Student: A tryptophan stands out on a helix at this site, among other greasy side chains. What protein is it part of?

Tutor: The C-terminal sensor domain-containing protein of a DeoR-like transcriptional repressor, from Erysipelotrichaceae. Nothing here is measured: a model predicts every structure and every effect on binding.

Student: The target sequence is MAKQAWEAEWMAFQQDMDALRAASEMSERVEIARQVARQIRDGDTVFINGSLLALDVLSYIPPNVHTRVVTNNGTIMTLPTYAHRTVLVTGGELVNHVLAGEDAAASVRRQTADLAVLGCDAFDERFVYWSAREASVNEAMVENAKKTIVVAERQKRGQPRYNRKWSRFARAGRSMEIWTGENENEAR

The starting binder, a 67-residue minibinder, is GVKEILIELFQKMLYDPKKSADKARKQVPIQLKKALAAGMSVDEFFKNVDEAMKYIDKKRKELAAAS

Folding the sequences together gives this model.
Amino acid sequence: MAKQAWEAEWMAFQQDMDALRAASEMSERVEIARQVARQIRDGDTVFINGSLLALDVLSYIPPNVHTRVVTNNGTIMTLPTYAHRTVLVTGGELVNHVLAGEDAAASVRRQTADLAVLGCDAFDERFVYWSAREASVNEAMVENAKKTIVVAERQKRGQPRYNRKWSRFARAGRSMEIWTGENENEAR
Amino acid sequence: GVKEILIELFQKMLYDPKKSADKARKQVPIQLKKALAAGMSVDEFFKNVDEAMKYIDKKRKELAAAS
């Protein structure tokens, strides 16, 4: 009886800690997305890359802010459409809900944006890291936007894992900020 | 540090599991808020939770085997 009661309570406690972790991780993503959405002005053109965190930013833009969105994120096709938001989806090859390759990059190069909102797989003080497959489209977004905000949970700080082909992008000399939710002014 | 605080909090569950777990449920969010304010990531905090829980589970099994 006491052993079974302890096991039941321990299991319930573990489940509660797992739930707290999941809620806390979601809260970090929501805070990042909310903060970035506040930077988007009425009439802006915004690039959104294949990151789900970057896509989440759209959910926090007020409905009175009209935007034109250019994205290679295929998940956008599962979202509602709105009169205040025009969406252009790039060409390219679709893998894991992300459009990439030469046609995706070319689609972006025909556009300009006020802001690029890009997710990443890792970052450090010198570089942002993303999939080599997505590098050309992400680079086109950086080149053709007035400003870039990279969105990342704090745990993405550091080097990427070796078991995937990564591309690194130099932060130096760019109008690029990394927003992690610790504070909105982590730019340099 | 944070792991040692969590171990101290959780180890009381070895003796009074329900009351101590209820206290820990209230205190862990408080410790999380403090850790985040001090610059620790959510992932880093919950690694400390995992380590503390692993330690207590090991102690509980050792105590059960001794009886």

Binder M13, in a loop, rests on that tryptophan, target W10, and on F13, while binder D57 grazes W10. Would M13->Y with D57->M strengthen the grip?

Tutor: No, predicted binding stays roughly where it was. Y13 finds no steady partner, while M57 lies against target W6 and W10, so loss and gain may cancel. The start remains the baseline, our best design so far.

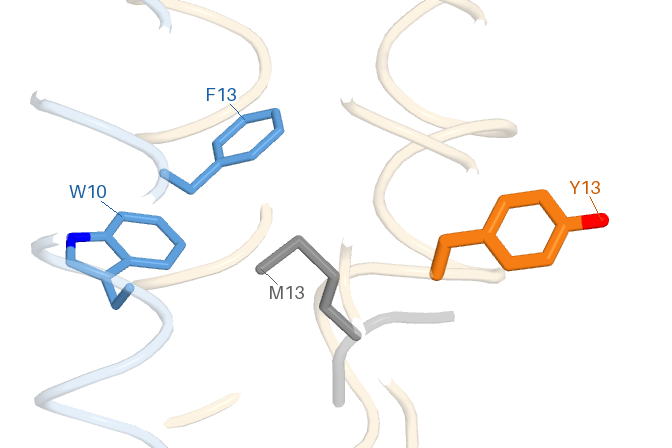
M13->Y near target W10 and F13, with old side chains gray, new ones orange and target residues blue. Throughout, dashed lines are the polar contacts of just the one model drawn; the description keeps to bonds found in a majority of the models.

Student: Binder L14 brushes target W6, A24 touches F13, and D43 pairs with R21 and meets Q155. How does affinity change with L14->F, A24->Q and D43->P?

Tutor: Predicted affinity falls. F14 spreads over target W6, E9, W10 and F13, but Q24 leaves F13, and P43 gives up the salt bridge, lying against R154 and Q155. Those losses may outweigh the added aromatic packing.

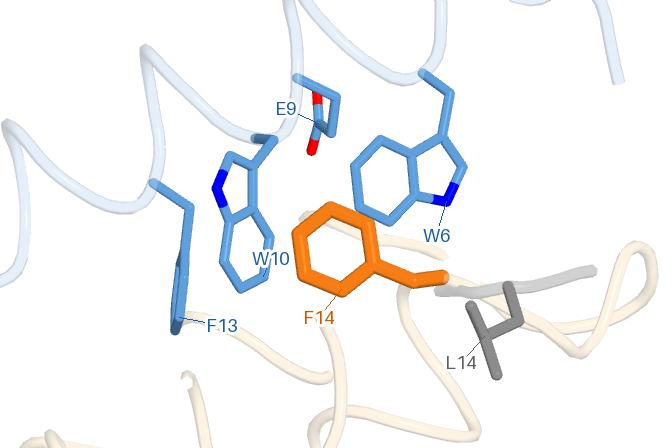
L14->F with target W6, E9, W10 and F13.

Student: Binder S20 has no steady partner, and D43 still pairs with target R21. Do S20->F and D43->S weaken the interaction?

Tutor: No, the modelled interaction tightens, and this variant becomes the baseline. S43 trades the salt bridge for a hydrogen bond to target Q155, and binder G39's backbone bonds to R154. A small polar residue may suit this edge, though F20, still without steady contact, could contribute.

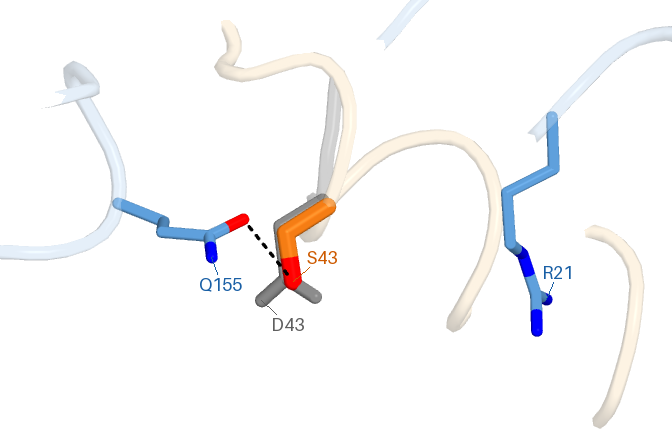
D43->S with target R21 and Q155.

Student: Binder M13 covers target W6, W10 and F13, V42 touches S24, and A64 is free. Do M13->A, V42->I and A64->Q make a stronger or weaker candidate?

Tutor: Stronger, the predictions suggest, and all are carried forward. I42 extends to target E25 and E28, while A13 only grazes W6 and Q64 grazes K3. Binder F20 now settles on W10 and F13, perhaps using room the methionine vacates, and L32 reaches target L20.

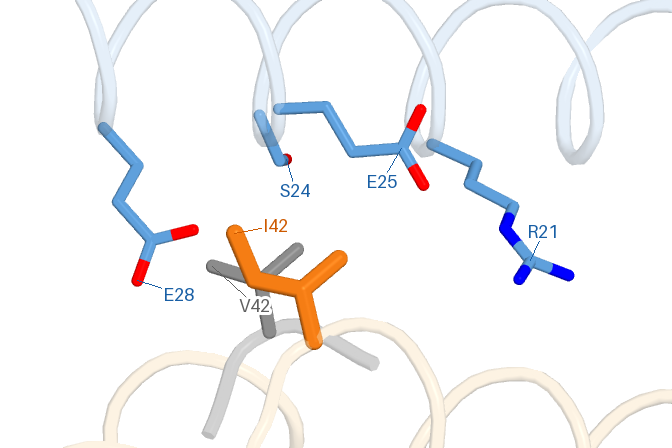
V42->I with target R21, S24, E25 and E28.

Student: Binder L14 skims target W6, V49 sits on M17, and D57 on W10. What happens to binding with L14->D, V49->P and D57->N?

Tutor: It likely goes down in the model. D14 and N57 hold no steady contact, and P49 leaves target M17, only brushing W10. Proline lacks a backbone amide hydrogen and may distort the third helix, where binder M53 also loses target F13 and Q14.

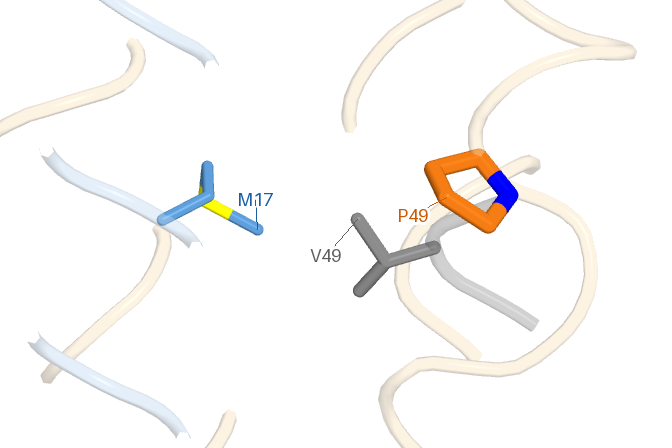
V49->P with target M17.

Student: With binder L14 skimming target W6, and P17 against A5, W6 and E9, is the L14->P, P17->L variant a poorer binder than the baseline?

Tutor: No, it is predicted to be a better binder, and becomes the baseline. L17 lies on target W6, E9 and W10, and binder A21 gains F13. Leucine plausibly fits the tryptophan faces well, though P14, without steady contact, might help by stiffening its loop.

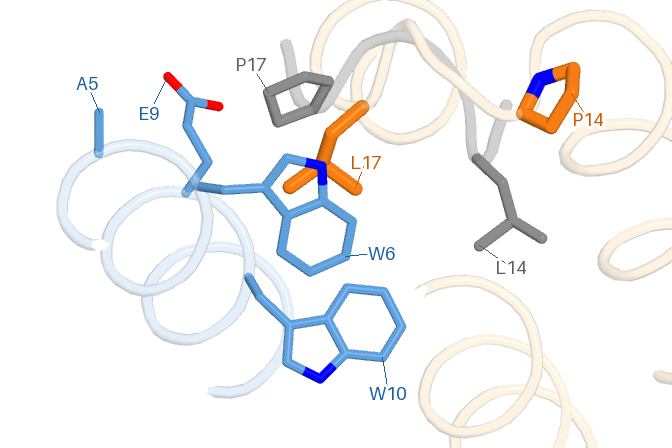
P17->L and L14->P with target A5, W6, E9 and W10.

Student: Binder R25 lies on target F13 and pairs with D16, F46 covers L20 and R21, and Q64 grazes W6. Would R25->A, F46->Y and Q64->E strengthen the grip?

Tutor: No, the predicted grip is far weaker. Y46 adds a hydrogen bond to target S24 and E64 meets K3, but A25 loses both partners, and binder P29 and L32 leave L20. Removing arginine's long stem and positive tip probably costs more than the additions repay.

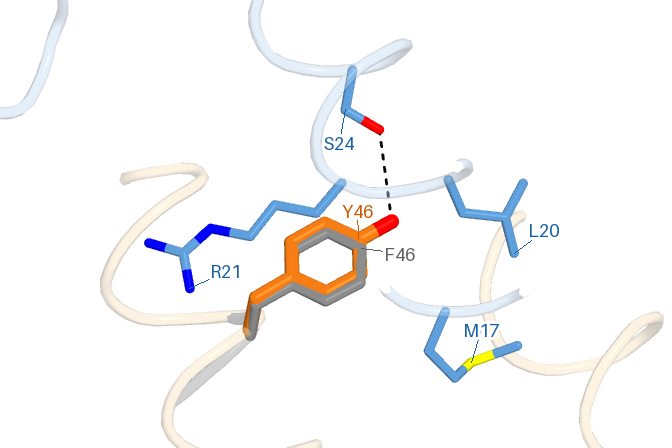
F46->Y with target M17, L20, R21 and S24.

Student: Besides R25 on target F13 and D16, binder S41 touches R154 and Q155, and I42 spans S24, E25 and E28. How does affinity change with R25->F, S41->D and I42->T?

Tutor: Predicted affinity falls sharply. No reliable bound arrangement emerges, so new contacts are unknown. Phenylalanine cannot form a salt bridge and threonine offers less nonpolar surface, but either explanation is a guess.

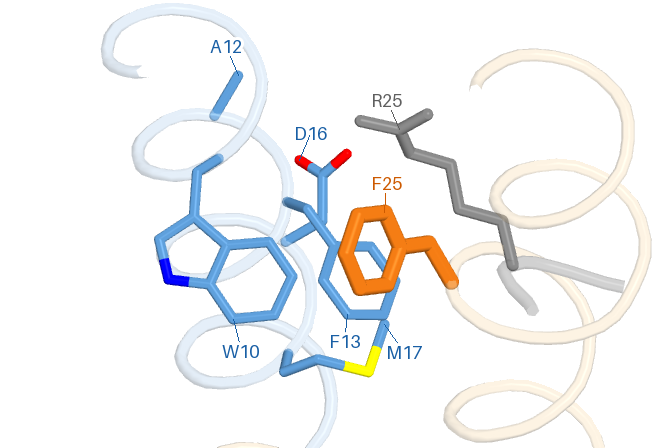
R25->F, overlaid on the baseline pose, with target W10, A12, F13, D16 and M17.

Student: Binder I42 spans that same stretch, and S43 touches target Q155. Do I42->V and S43->R weaken the interaction?

Tutor: Yes, greatly, by prediction. V42 retains only target S24, while R43 still meets Q155. Shorter reach may hurt, as may a bulky positive residue near target R21 and R154.

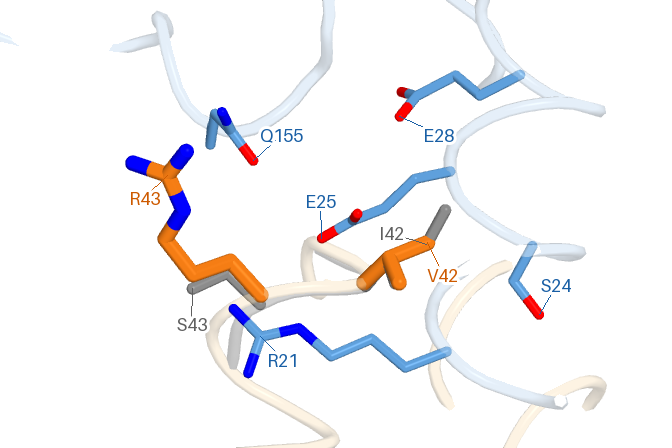
I42->V and S43->R with target R21, S24, E25, E28 and Q155.

Student: Binder L17 lies on target W6, E9 and W10, and A24 on F13. Do L17->R and A24->V make a stronger or weaker candidate?

Tutor: Weaker, it seems from the model. R17 touches target A5, W6 and E9 but drops W10, with no salt bridge to compensate. V24 keeps F13, though its branched side chain may crowd it.

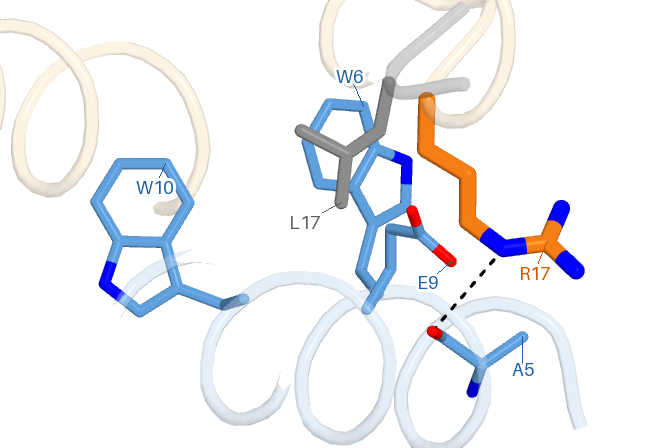
L17->R with target A5, W6, E9 and W10.

Student: From those same contacts, plus binder D57 on target W10, what happens to binding with L17->N, A24->W and D57->L?

Tutor: It likely goes down, as computed. N17 keeps only target W6, while W24 and L57 retain their partners. Binder P29 leaves L20, and R60 loses its salt bridge to E7. Asparagine may cover the tryptophans poorly, and W24 may wedge the helices apart.

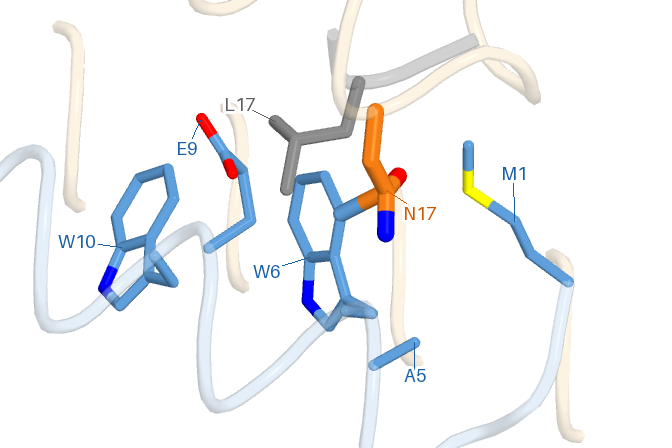
L17->N with target M1, A5, W6, E9 and W10.

Student: Again with binder L17 on target W6, E9 and W10, and A24 on F13, is the L17->M, A24->K variant a poorer binder?

Tutor: Yes, a much poorer one in the predictions. Both keep their partners, and although binder P29 loses L20 and M53 loses Q14, contacts hardly explain so large a drop. Every variant enlarging A24 fares worse, hinting at limited room, but none changes it alone.

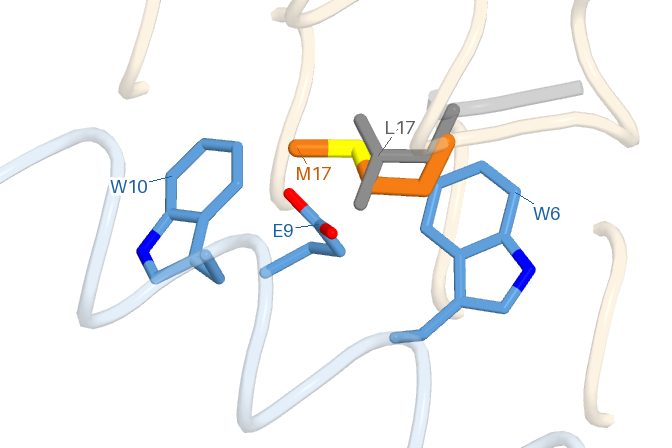
L17->M with target W6, E9 and W10.

Student: Binder P29 and L32 both touch target L20, and I42 spans S24, E25 and E28. Would P29->A, L32->F and I42->M strengthen the grip?

Tutor: No, the predicted grip weakens greatly, and the model cannot place the binder with confidence. Reshaping these nonpolar residues together may spoil the fit around target L20, but no contacts are available to check that.

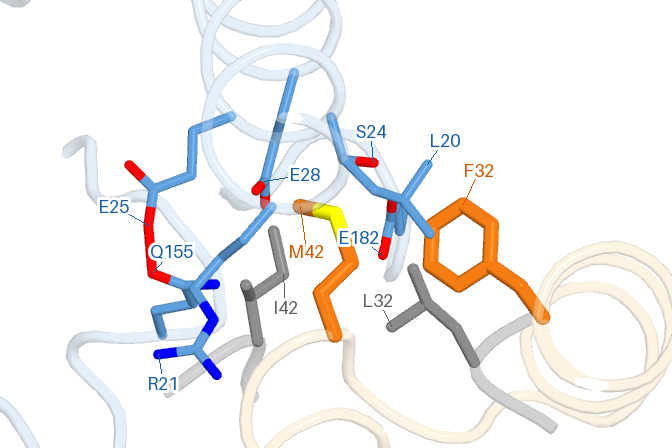
I42->M and L32->F with target L20, R21, S24, E25, E28, Q155 and E182.

Student: Binder F46 covers target L20 and R21, and I56 touches W10. How does affinity change with F46->H and I56->V?

Tutor: Predicted affinity falls steeply. Both keep their partners and H46 hydrogen-bonds to target S24, but binder L32 leaves L20, as it does in the Y46 variant. A polar ring may suit this greasy patch poorly, and valine offers W10 less surface.

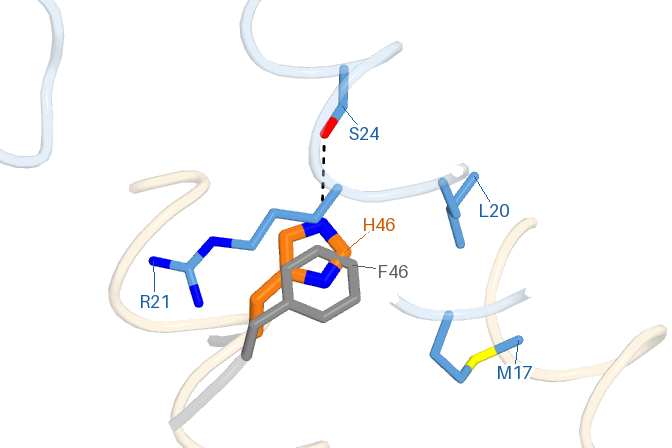
F46->H with target M17, L20, R21 and S24.

Student: Binder L36 touches target R154, I42 spans S24, E25 and E28, and I56 meets W10. Do L36->H, I42->V and I56->Q weaken the interaction?

Tutor: Yes, the modelled interaction weakens. H36 hydrogen-bonds to target E28 and, through the backbone, R154. V42 and Q56 keep their partners, but binder L32 leaves L20. The new bonds may not repay the lost nonpolar packing.

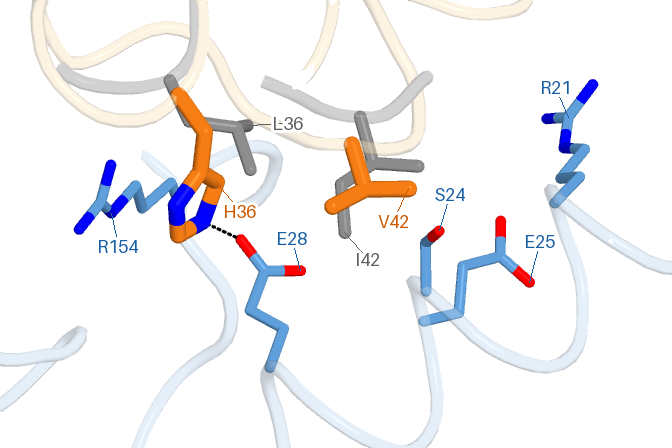
I42->V and L36->H with target R21, S24, E25, E28 and R154.

Student: Which design comes out best overall?

Tutor: The baseline carrying M13->A, L14->P, P17->L, S20->F, V42->I, D43->S and A64->Q. It is predicted to bind far better than the start, with a confidently modelled interface.

Its sequence is GVKEILIELFQKAPYDLKKFADKARKQVPIQLKKALAAGMSISEFFKNVDEAMKYIDKKRKELQAAS

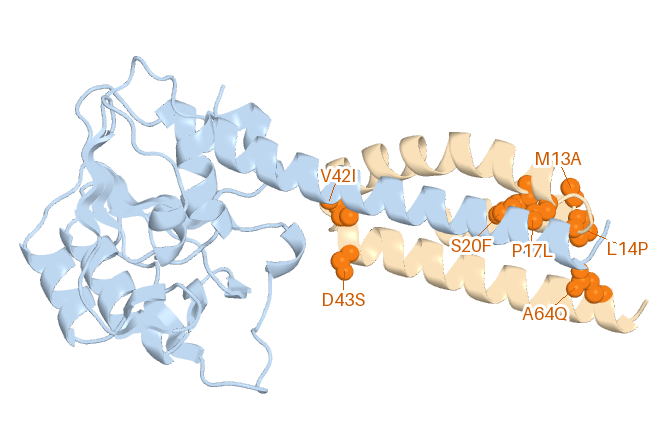
The final complex, target pale blue and binder pale orange, with side chains that differ from the start as orange spheres.

Student: So what does this target want from a binder?

Tutor: The predictions favor nonpolar cover along its helix: binder L17 and I56 at the tryptophans, F20 and a small A24 at F13, M53 across W10 and F13, V28 and V49 at M17, and P29, L32 and F46 around L20. Binder R25 and R60 supply positive partners for target D16 and E7. At the far end, they favor isoleucine at binder 42 and a small polar residue at 43, beside target Q155.

They disfavor polar replacements at binder 17 and 46, bulk at 24, losing R25, arginine at 43 and proline at 49. Since substitutions always come in groups, each preference is an inference, but added hydrogen bonds repeatedly fail to rescue variants that lose packing on target L20.